Target: an AraC-family transcriptional regulator from Alphaproteobacteria.

Target sequence: MLRQSMFAPAERAVASRLLADAEASLERDARRTRECLRRLAALIEAPSDSAQGPGAIARGGLAPWRLRRVEAHVDRRLASPIAVAELAAVAGLSEGHFCRAFKASVGQTPHAFVVSRRIERAQDLMLTTAEPLSQVALQCGLADQAHLTRLFRRHVGATPLAWRRTYRQEH

Starting binder: MSEKLRELFQYMLSKFNRKVRELEDDIGEKIDSPSEEDLKEFAEELKDIKLSFRVVEMLLEKIKRAAQ

Folding the sequences together gives this model.
Amino acid sequence: MLRQSMFAPAERAVASRLLADAEASLERDARRTRECLRRLAALIEAPSDSAQGPGAIARGGLAPWRLRRVEAHVDRRLASPIAVAELAAVAGLSEGHFCRAFKASVGQTPHAFVVSRRIERAQDLMLTTAEPLSQVALQCGLADQAHLTRLFRRHVGATPLAWRRTYRQEH
Amino acid sequence: MSEKLRELFQYMLSKFNRKVRELEDDIGEKIDSPSEEDLKEFAEELKDIKLSFRVVEMLLEKIKRAAQ
């Protein structure tokens, strides 16, 4: 669930203040810097009123700890080929069982999920670096810029070039 | 409306939080006597965290405008 209240103006101001304080204290007071970062993480991690239940399993799905392992593994491996069998092994399940359980938990197949994460990483790189799109494609495990463009249009609804121009702002 | 825009926001917020936790841990490991090189690495990590935060803020604004 997206936590929209976390970025109410007051919460954004607190996060901005904590980052500024951490930066100001970095060289002179590592303990204060660490405390600022700890408070910032706590602000972001604040739970909603209804706990999601760390041990709860969606009907026919993956235990949350298995899902977290798979997601972390995907994110580490995005630049390389990712076989479904590899993900099933990380989850500790047979390939067939894994695919059914993953879709029950995530709402999409493992393959579709990997594609989605690659596109999100491409967007990240496009927003946080000056890398040309050909390099963005390679860093996201895509064959080339044409492959990125095709998948990106399908996933996002705009070309990477147009999207980057729209979303890259000085703020 | 883009469910994809909300998914990207969640991705970037999660990345931001991970970077914050990583720097907190790195500083904790060296809390008593960080070297000059350690301080330079911490500063680079903090720079990345600040950039990540700006992207999270921009995405939130885009989500708010899309809800209009």

All structures and binding effects described here are computed predictions, not measurements.

## Round 1: L23I/E24Q/G28P

Binder L23 rests on target L37, E24 forms salt bridges with target R34 and R38, and G28 grazes that same R34. What does L23I/E24Q/G28P do?

Prediction: A large predicted loss, so the starting binder remains the working design. The variant cannot be placed reliably on the target. Proline may disrupt the first helix, but any of the substitutions could be responsible.

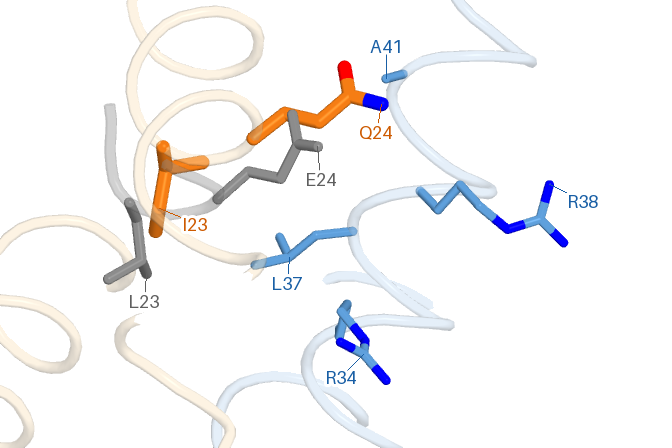
E24Q and L23I, with old side chains gray, new ones orange, and target R34, L37, R38 and A41 blue. In every panel, a dashed line is a polar contact in that particular model; some don't hold up in repeat predictions, and the text doesn't count them.

## Round 2: F9Y/M12K/K50I/L51M

Binder F9, M12 and L51 touch target F7, D124 and T128, respectively, while K50 pairs with target E23. How does F9Y/M12K/K50I/L51M fare?

Prediction: Modelled affinity is about the same, and nothing is kept. Y9 hydrogen-bonds to the target's F7 backbone, K12 pairs with target D124, and M51 still meets target T128. I50 trades a salt bridge for packing against target L19 and E23, so gains and losses may cancel.

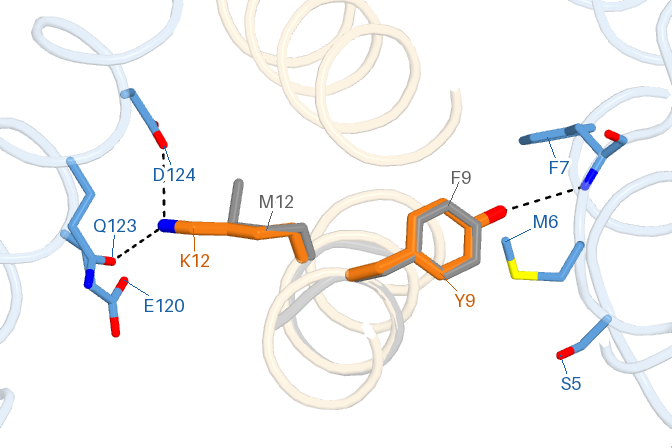
F9Y and M12K near target M6, F7 and D124, with the old binder overlaid on the new pose.

## Round 3: L8R/N17L/F42H

Binder L8 lies against target Q123 and W163, N17 hydrogen-bonds to target E45, and F42 touches target L26. What follows from L8R/N17L/F42H?

Prediction: Expected affinity changes little, and the working design stands. The binder shifts, with R8 hydrogen-bonding to target S116 and H42 still on target L26. L17 cannot hydrogen-bond through its side chain, which may offset the new polar contacts.

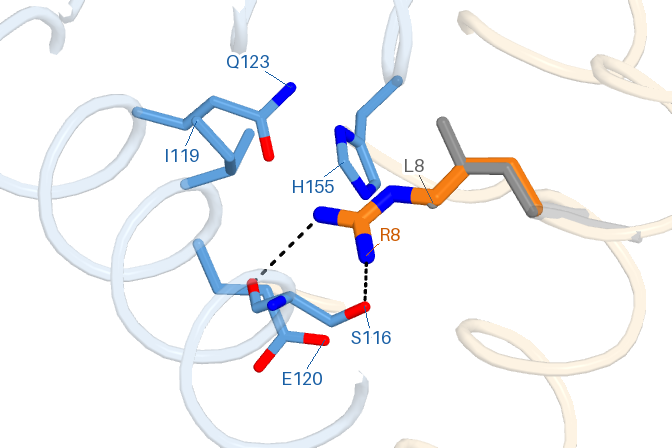
L8R near target S116 and H155, with the old binder overlaid on the new pose.

## Round 4: L23I/D32W/F53D

Binder L23 touches target L37, loop residue D32 has no consistent partner, and F53, in the second helix, sits against target F7, A15 and L19. What is the effect of L23I/D32W/F53D?

Prediction: The modelled interaction gets much weaker, and the set is dropped. No dependable binding arrangement emerges. Aspartate probably suits this hydrophobic patch poorly, although L23I, shared with round 1, is also a suspect.

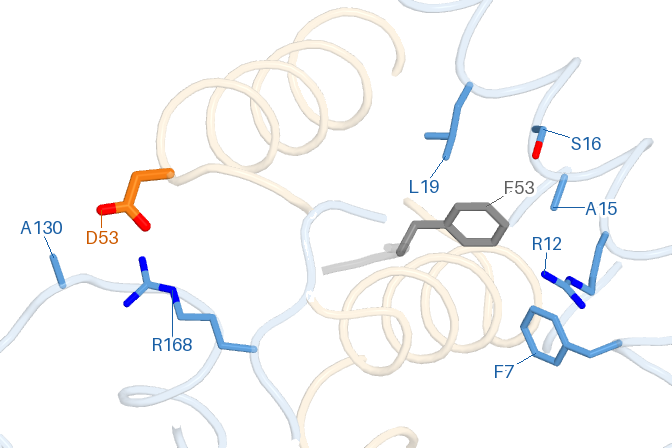
F53D overlaid on the earlier pose, near target F7, A15 and L19.

## Round 5: L5H/Y11L/E24M/L46M

Binder L5 touches target Y167, Y11 spans target R117, E120, R121 and D124, E24 pairs with target R34 and R38, and L46 meets target E23. Does L5H/Y11L/E24M/L46M alter predicted binding?

Prediction: Hardly, so the working design is unchanged. H5 keeps its partner, L11 loses most contact, and M46 adds target A22 and L26. M24 retains packing and a backbone hydrogen bond, suggesting that the salt bridges are dispensable in this combination.

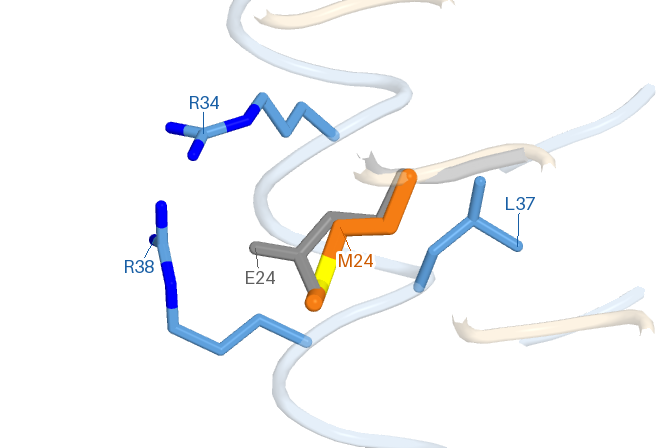
E24M near target R34, L37 and R38, with the old binder overlaid on the new pose.

## Round 6: E22I/F53W/M58T

Binder E22 has no regular partner, F53 covers target F7, A15 and L19, and M58 touches target L127 and Y167. What happens with E22I/F53W/M58T?

Prediction: A large predicted gain makes this the working design. The binder shifts, I22 reaches target A72, and T58 loses contact. W53 keeps the hydrophobic patch and adds a hydrogen bond to target S16. Tryptophan's broad ring and NH group plausibly suit this site, though the substitutions are not tested separately.

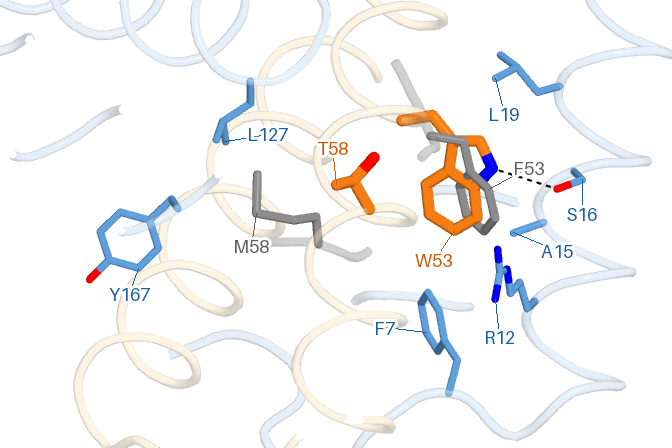
F53W and M58T with target F7, S16, L19, L127 and Y167.

## Round 7: W53N

Binder W53 combines packing on target F7, A15 and L19 with a hydrogen bond to target S16. How does W53N compare?

Prediction: It is expected to reduce affinity sharply, so W53 stays. N53 hydrogen-bonds to target R12 and touches target L19 but leaves the rest of the patch. A small polar side chain apparently cannot replace the aromatic surface.

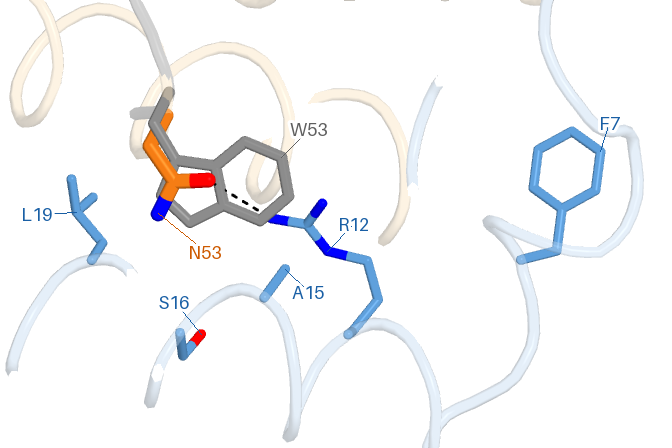
W53N with target F7, R12, A15, S16 and L19.

## Round 8: M12K

Binder M12, in the first helix, now rests against target Q123. What does M12K do alone?

Prediction: The modelled interaction gets stronger, and K12 is carried forward. It forms a salt bridge with target D124 and hydrogen bonds with target Q123 and the E120 backbone. A positive charge likely complements this acidic surface. In round 2, the accompanying substitutions or the earlier pose may have masked the benefit.

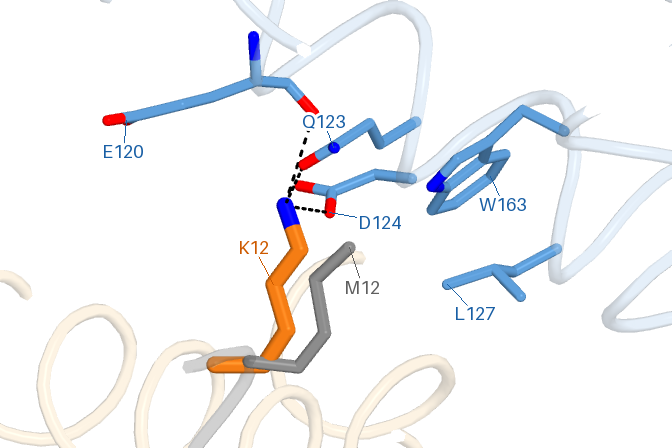
M12K beside target E120, Q123 and D124.

## Round 9: N17Y/D25G/E45Y/D48E

Binder N17 contacts target I44 and E45. Binder D25, E45 and D48 pair with target R68, R76 and R121, respectively. Where does N17Y/D25G/E45Y/D48E lead?

Prediction: The set is expected to enhance affinity and joins the working design. Y17 keeps its hydrogen bond to target E45 and adds target L2 and A41. Y45 lies on target A72 and hydrogen-bonds to target D75. E48 retains its salt bridge, while G25 gives one up. The tyrosines' added packing may drive the gain, but neither is isolated here.

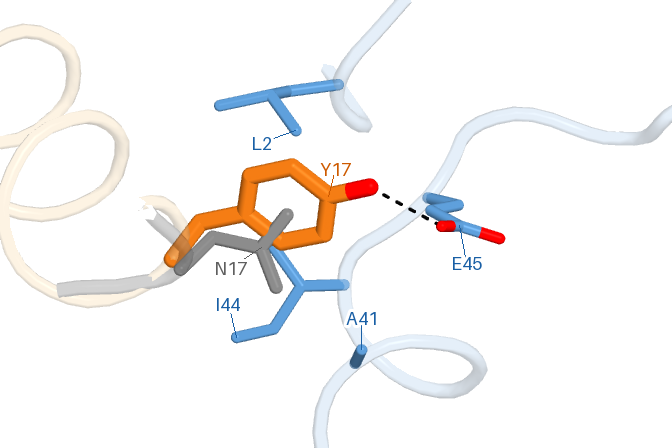
N17Y among target L2, A41, I44 and E45.

## Round 10: I27F

Binder I27, late in the first helix, touches target A30, T33 and R34. What comes of I27F?

Prediction: A predicted loss, so I27 is retained. F27 keeps those partners and adds target L26 and L37, so the contacts alone do not explain the result. The ring may be too bulky to sit comfortably.

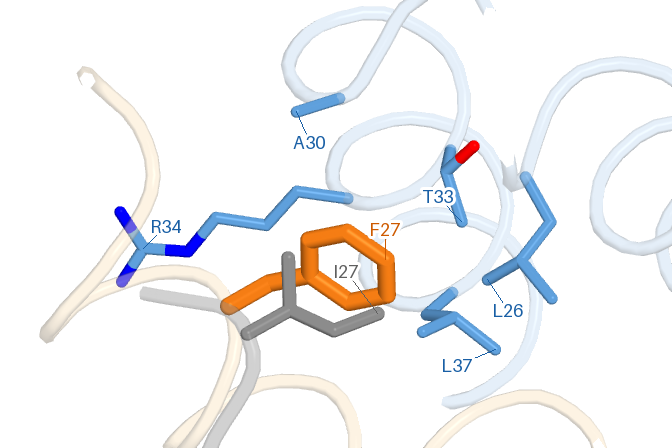
I27F among target L26, A30, T33, R34 and L37.

## Round 11: Y45R

Binder Y45, in the second helix, lies against target A72 and D75 and hydrogen-bonds to the latter. How does Y45R fare?

Prediction: The modelled interaction becomes far weaker, and Y45 stays. R45 touches target A72 but forms no salt bridge with target D75, and binder L8 and K12 also lose contacts. The site appears to favor tyrosine's ring and hydroxyl over a flexible positive side chain.

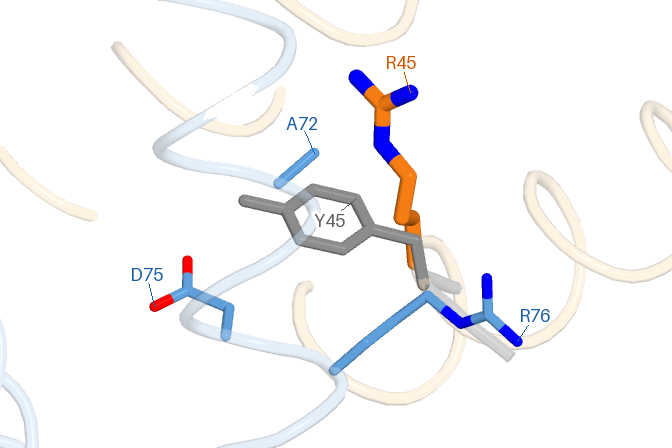
Y45R beside target A72, D75 and R76.

## Round 12: L8M/G28K/E41Q/I63M

Binder L8 touches target L127, W163 and Y167, G28 grazes target R34, E41 pairs with target R76, and I63 meets target M6. What does L8M/G28K/E41Q/I63M change?

Prediction: Computed affinity holds about level, and the set is not adopted. M8 loses target L127, K28 brings a like charge against target R34, Q41 loses the salt bridge, and M63 keeps its partner. The surviving packing may be sufficient.

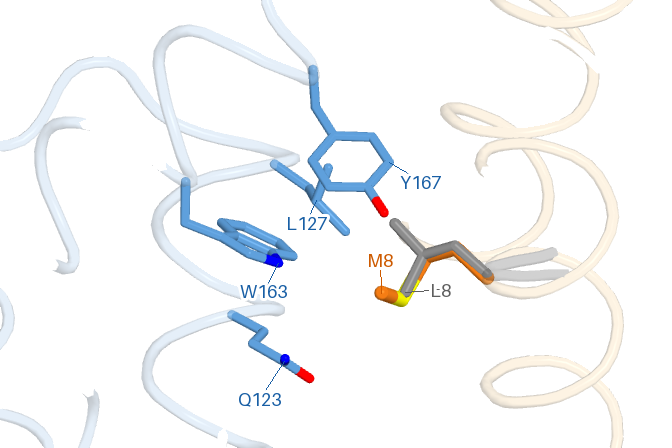
L8M near target L127, W163 and Y167.

## Round 13: L39G/F42H/L46I/E61Q

Binder L39 and F42 touch target L26, L46 meets target E23, and E61 pairs with target R12. What results from L39G/F42H/L46I/E61Q?

Prediction: There is no clear predicted gain or loss, so the working design stands. G39 loses contact and Q61 loses the salt bridge, while H42 keeps target L26 and I46 adds target A22. These second-helix positions seem tolerant.

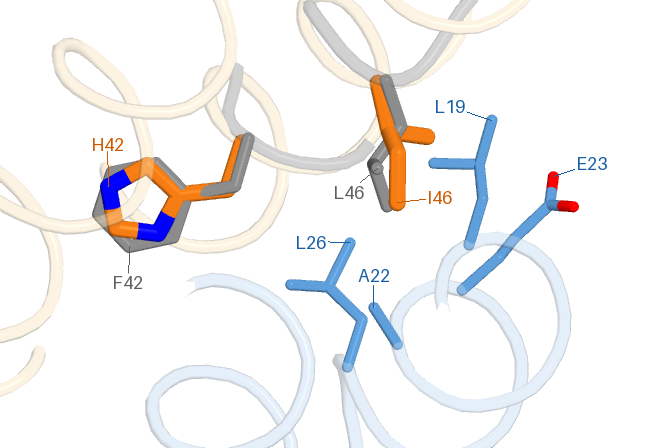
L46I and F42H near target A22, E23 and L26.

## Round 14: I31T

Binder I31, in the connecting loop, leans on target A30 and R31. How does I31T compare?

Prediction: Expected affinity is essentially unchanged, and I31 stays. T31 only brushes target R31, suggesting that this loop packing contributes little.

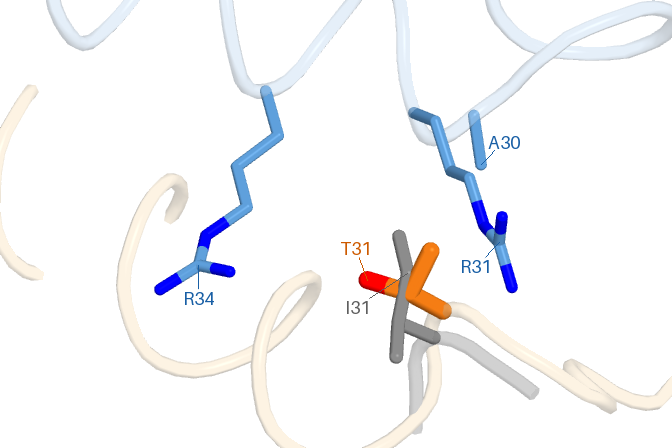
I31T near target A30, R31 and R34.

## Round 15: Y11I/S14E/E41D

Binder Y11 hydrogen-bonds to target E120, S14 skims target L2, and E41 pairs with target R76. What is the effect of Y11I/S14E/E41D?

Prediction: The modelled interaction is about as strong, and nothing is carried forward. I11 loses contact, E14 settles against target L2, and D41 touches target R76 without a salt bridge. As rounds 5 and 12 also suggest, the polar contacts at binder positions 11 and 41 seem optional.

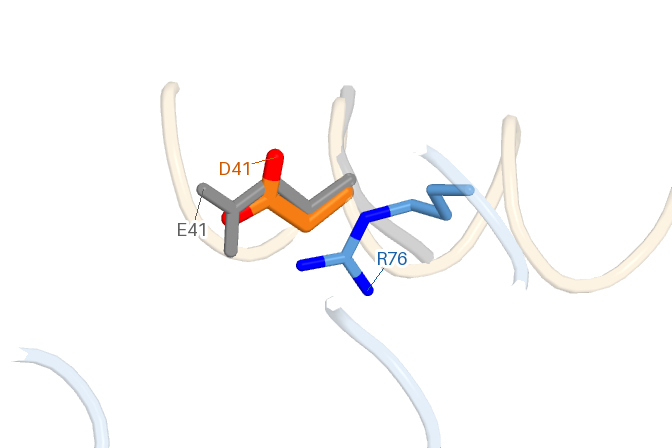
E41D beside target R76.

## Round 16: D26Y

Binder D26, in the first helix, forms a salt bridge with target R68. What happens with D26Y?

Prediction: Computed binding is similar, so D26 remains. Y26 lies against target R69 instead, perhaps exchanging the charge pair for packing of comparable value.

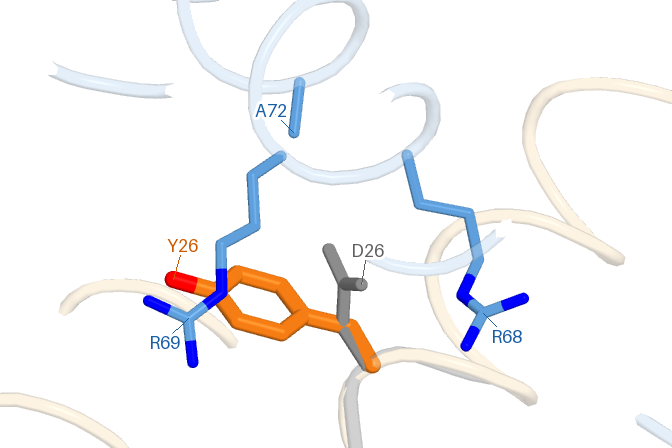
D26Y near target R68, R69 and A72.

## Round 17: I27V

Binder I27 contacts target A30, T33 and R34. What does I27V do?

Prediction: It is expected to leave affinity much the same and is not kept. V27 touches only target A30, while binder I31 picks up target R34. Taken with round 10, this suggests the site tolerates shrinking better than enlargement.

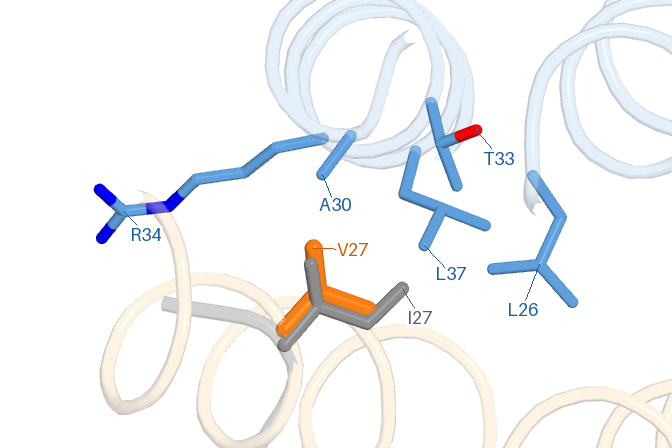
I27V near target A30, T33 and R34.

## Round 18: Q10F/K15H/E44M

Binder Q10 hydrogen-bonds to the target's Q4 backbone, K15 pairs with target E120, and E44 grazes target R76. How does Q10F/K15H/E44M fare?

Prediction: Modelled affinity barely moves, and the working design is retained. F10 spreads over target Q4, S5 and M6, H15 touches target E120, and M44 rests on target R76. New packing may compensate for the lost polar bonds.

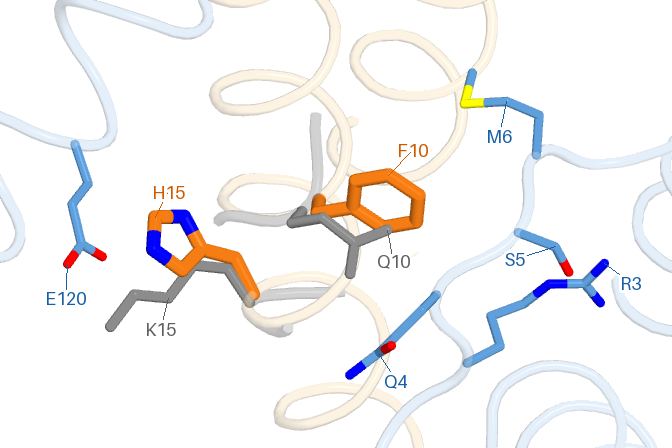
Q10F and K15H with target Q4, S5, M6 and E120.

## Round 19: F16I/E24N/E57R

Binder F16 sits on target L40 and I44, E24 pairs with target R34 and R38, and E57 pairs with target R12 and hydrogen-bonds to target S16. What follows from F16I/E24N/E57R?

Prediction: A large predicted loss, and the set is discarded. I16 scarcely reaches target I44, N24 hydrogen-bonds to target R34 but loses the salt bridges, and R57 only skims target S16. Lost hydrophobic packing and charge reversal near target R12 are plausible causes, though their effects cannot be separated from that of E24N.

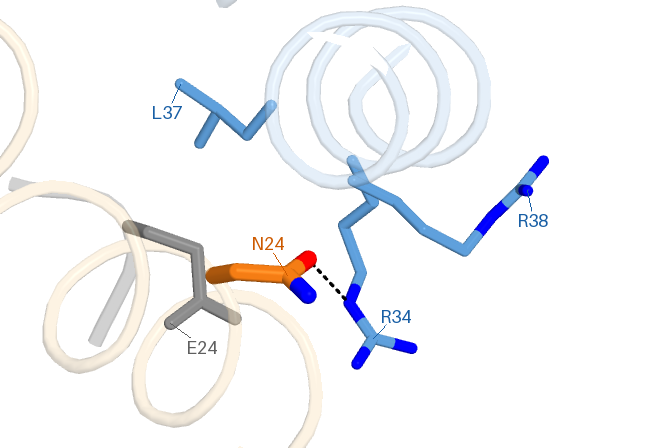
E24N beside target R34, L37 and R38.

## What this target wants

The best design overall comes from round 9. It carries M12K/N17Y/E22I/D25G/E45Y/D48E/F53W/M58T and shows a large predicted gain over the start.

Final binder: MSEKLRELFQYKLSKFYRKVRILEGDIGEKIDSPSEEDLKEFAEYLKEIKLSWRVVETLLEKIKRAAQ

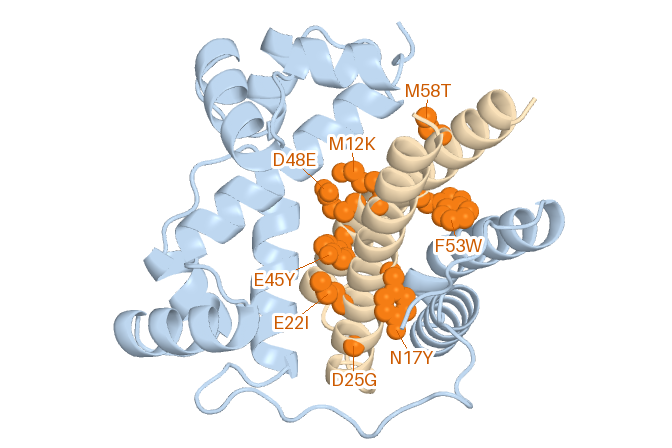
The final complex, with the target pale blue, the binder pale orange, and side chains that differ from the start as orange spheres.

Single substitutions give the clearest guidance. The predictions favor a large aromatic at binder position 53, where tryptophan covers target F7, A15 and L19 and hydrogen-bonds to target S16. They also favor tyrosine at binder position 45 against target A72 and D75, lysine at 12 facing target D124, and a compact branched residue at 27.

With less certainty, since they change only in groups, the predictions favor binder Y17 near target I44 and E45, F16 and L23 on the hydrophobic stretch of target L37, L40 and I44, and an acidic residue at binder position 57 facing target R12. Binder positions 11, 26, 31, 41 and 42 appear more forgiving.

The predictions disfavor small polar residues at binder position 53, arginine at 45 and phenylalanine at 27. L23I, G28P, F16I, E57R and amides at binder position 24 warrant caution, as each occurs only in a combination with a large predicted loss. Extra contacts or a nearby opposite charge do not by themselves ensure a predicted gain: the side chain apparently has to fit the site as well.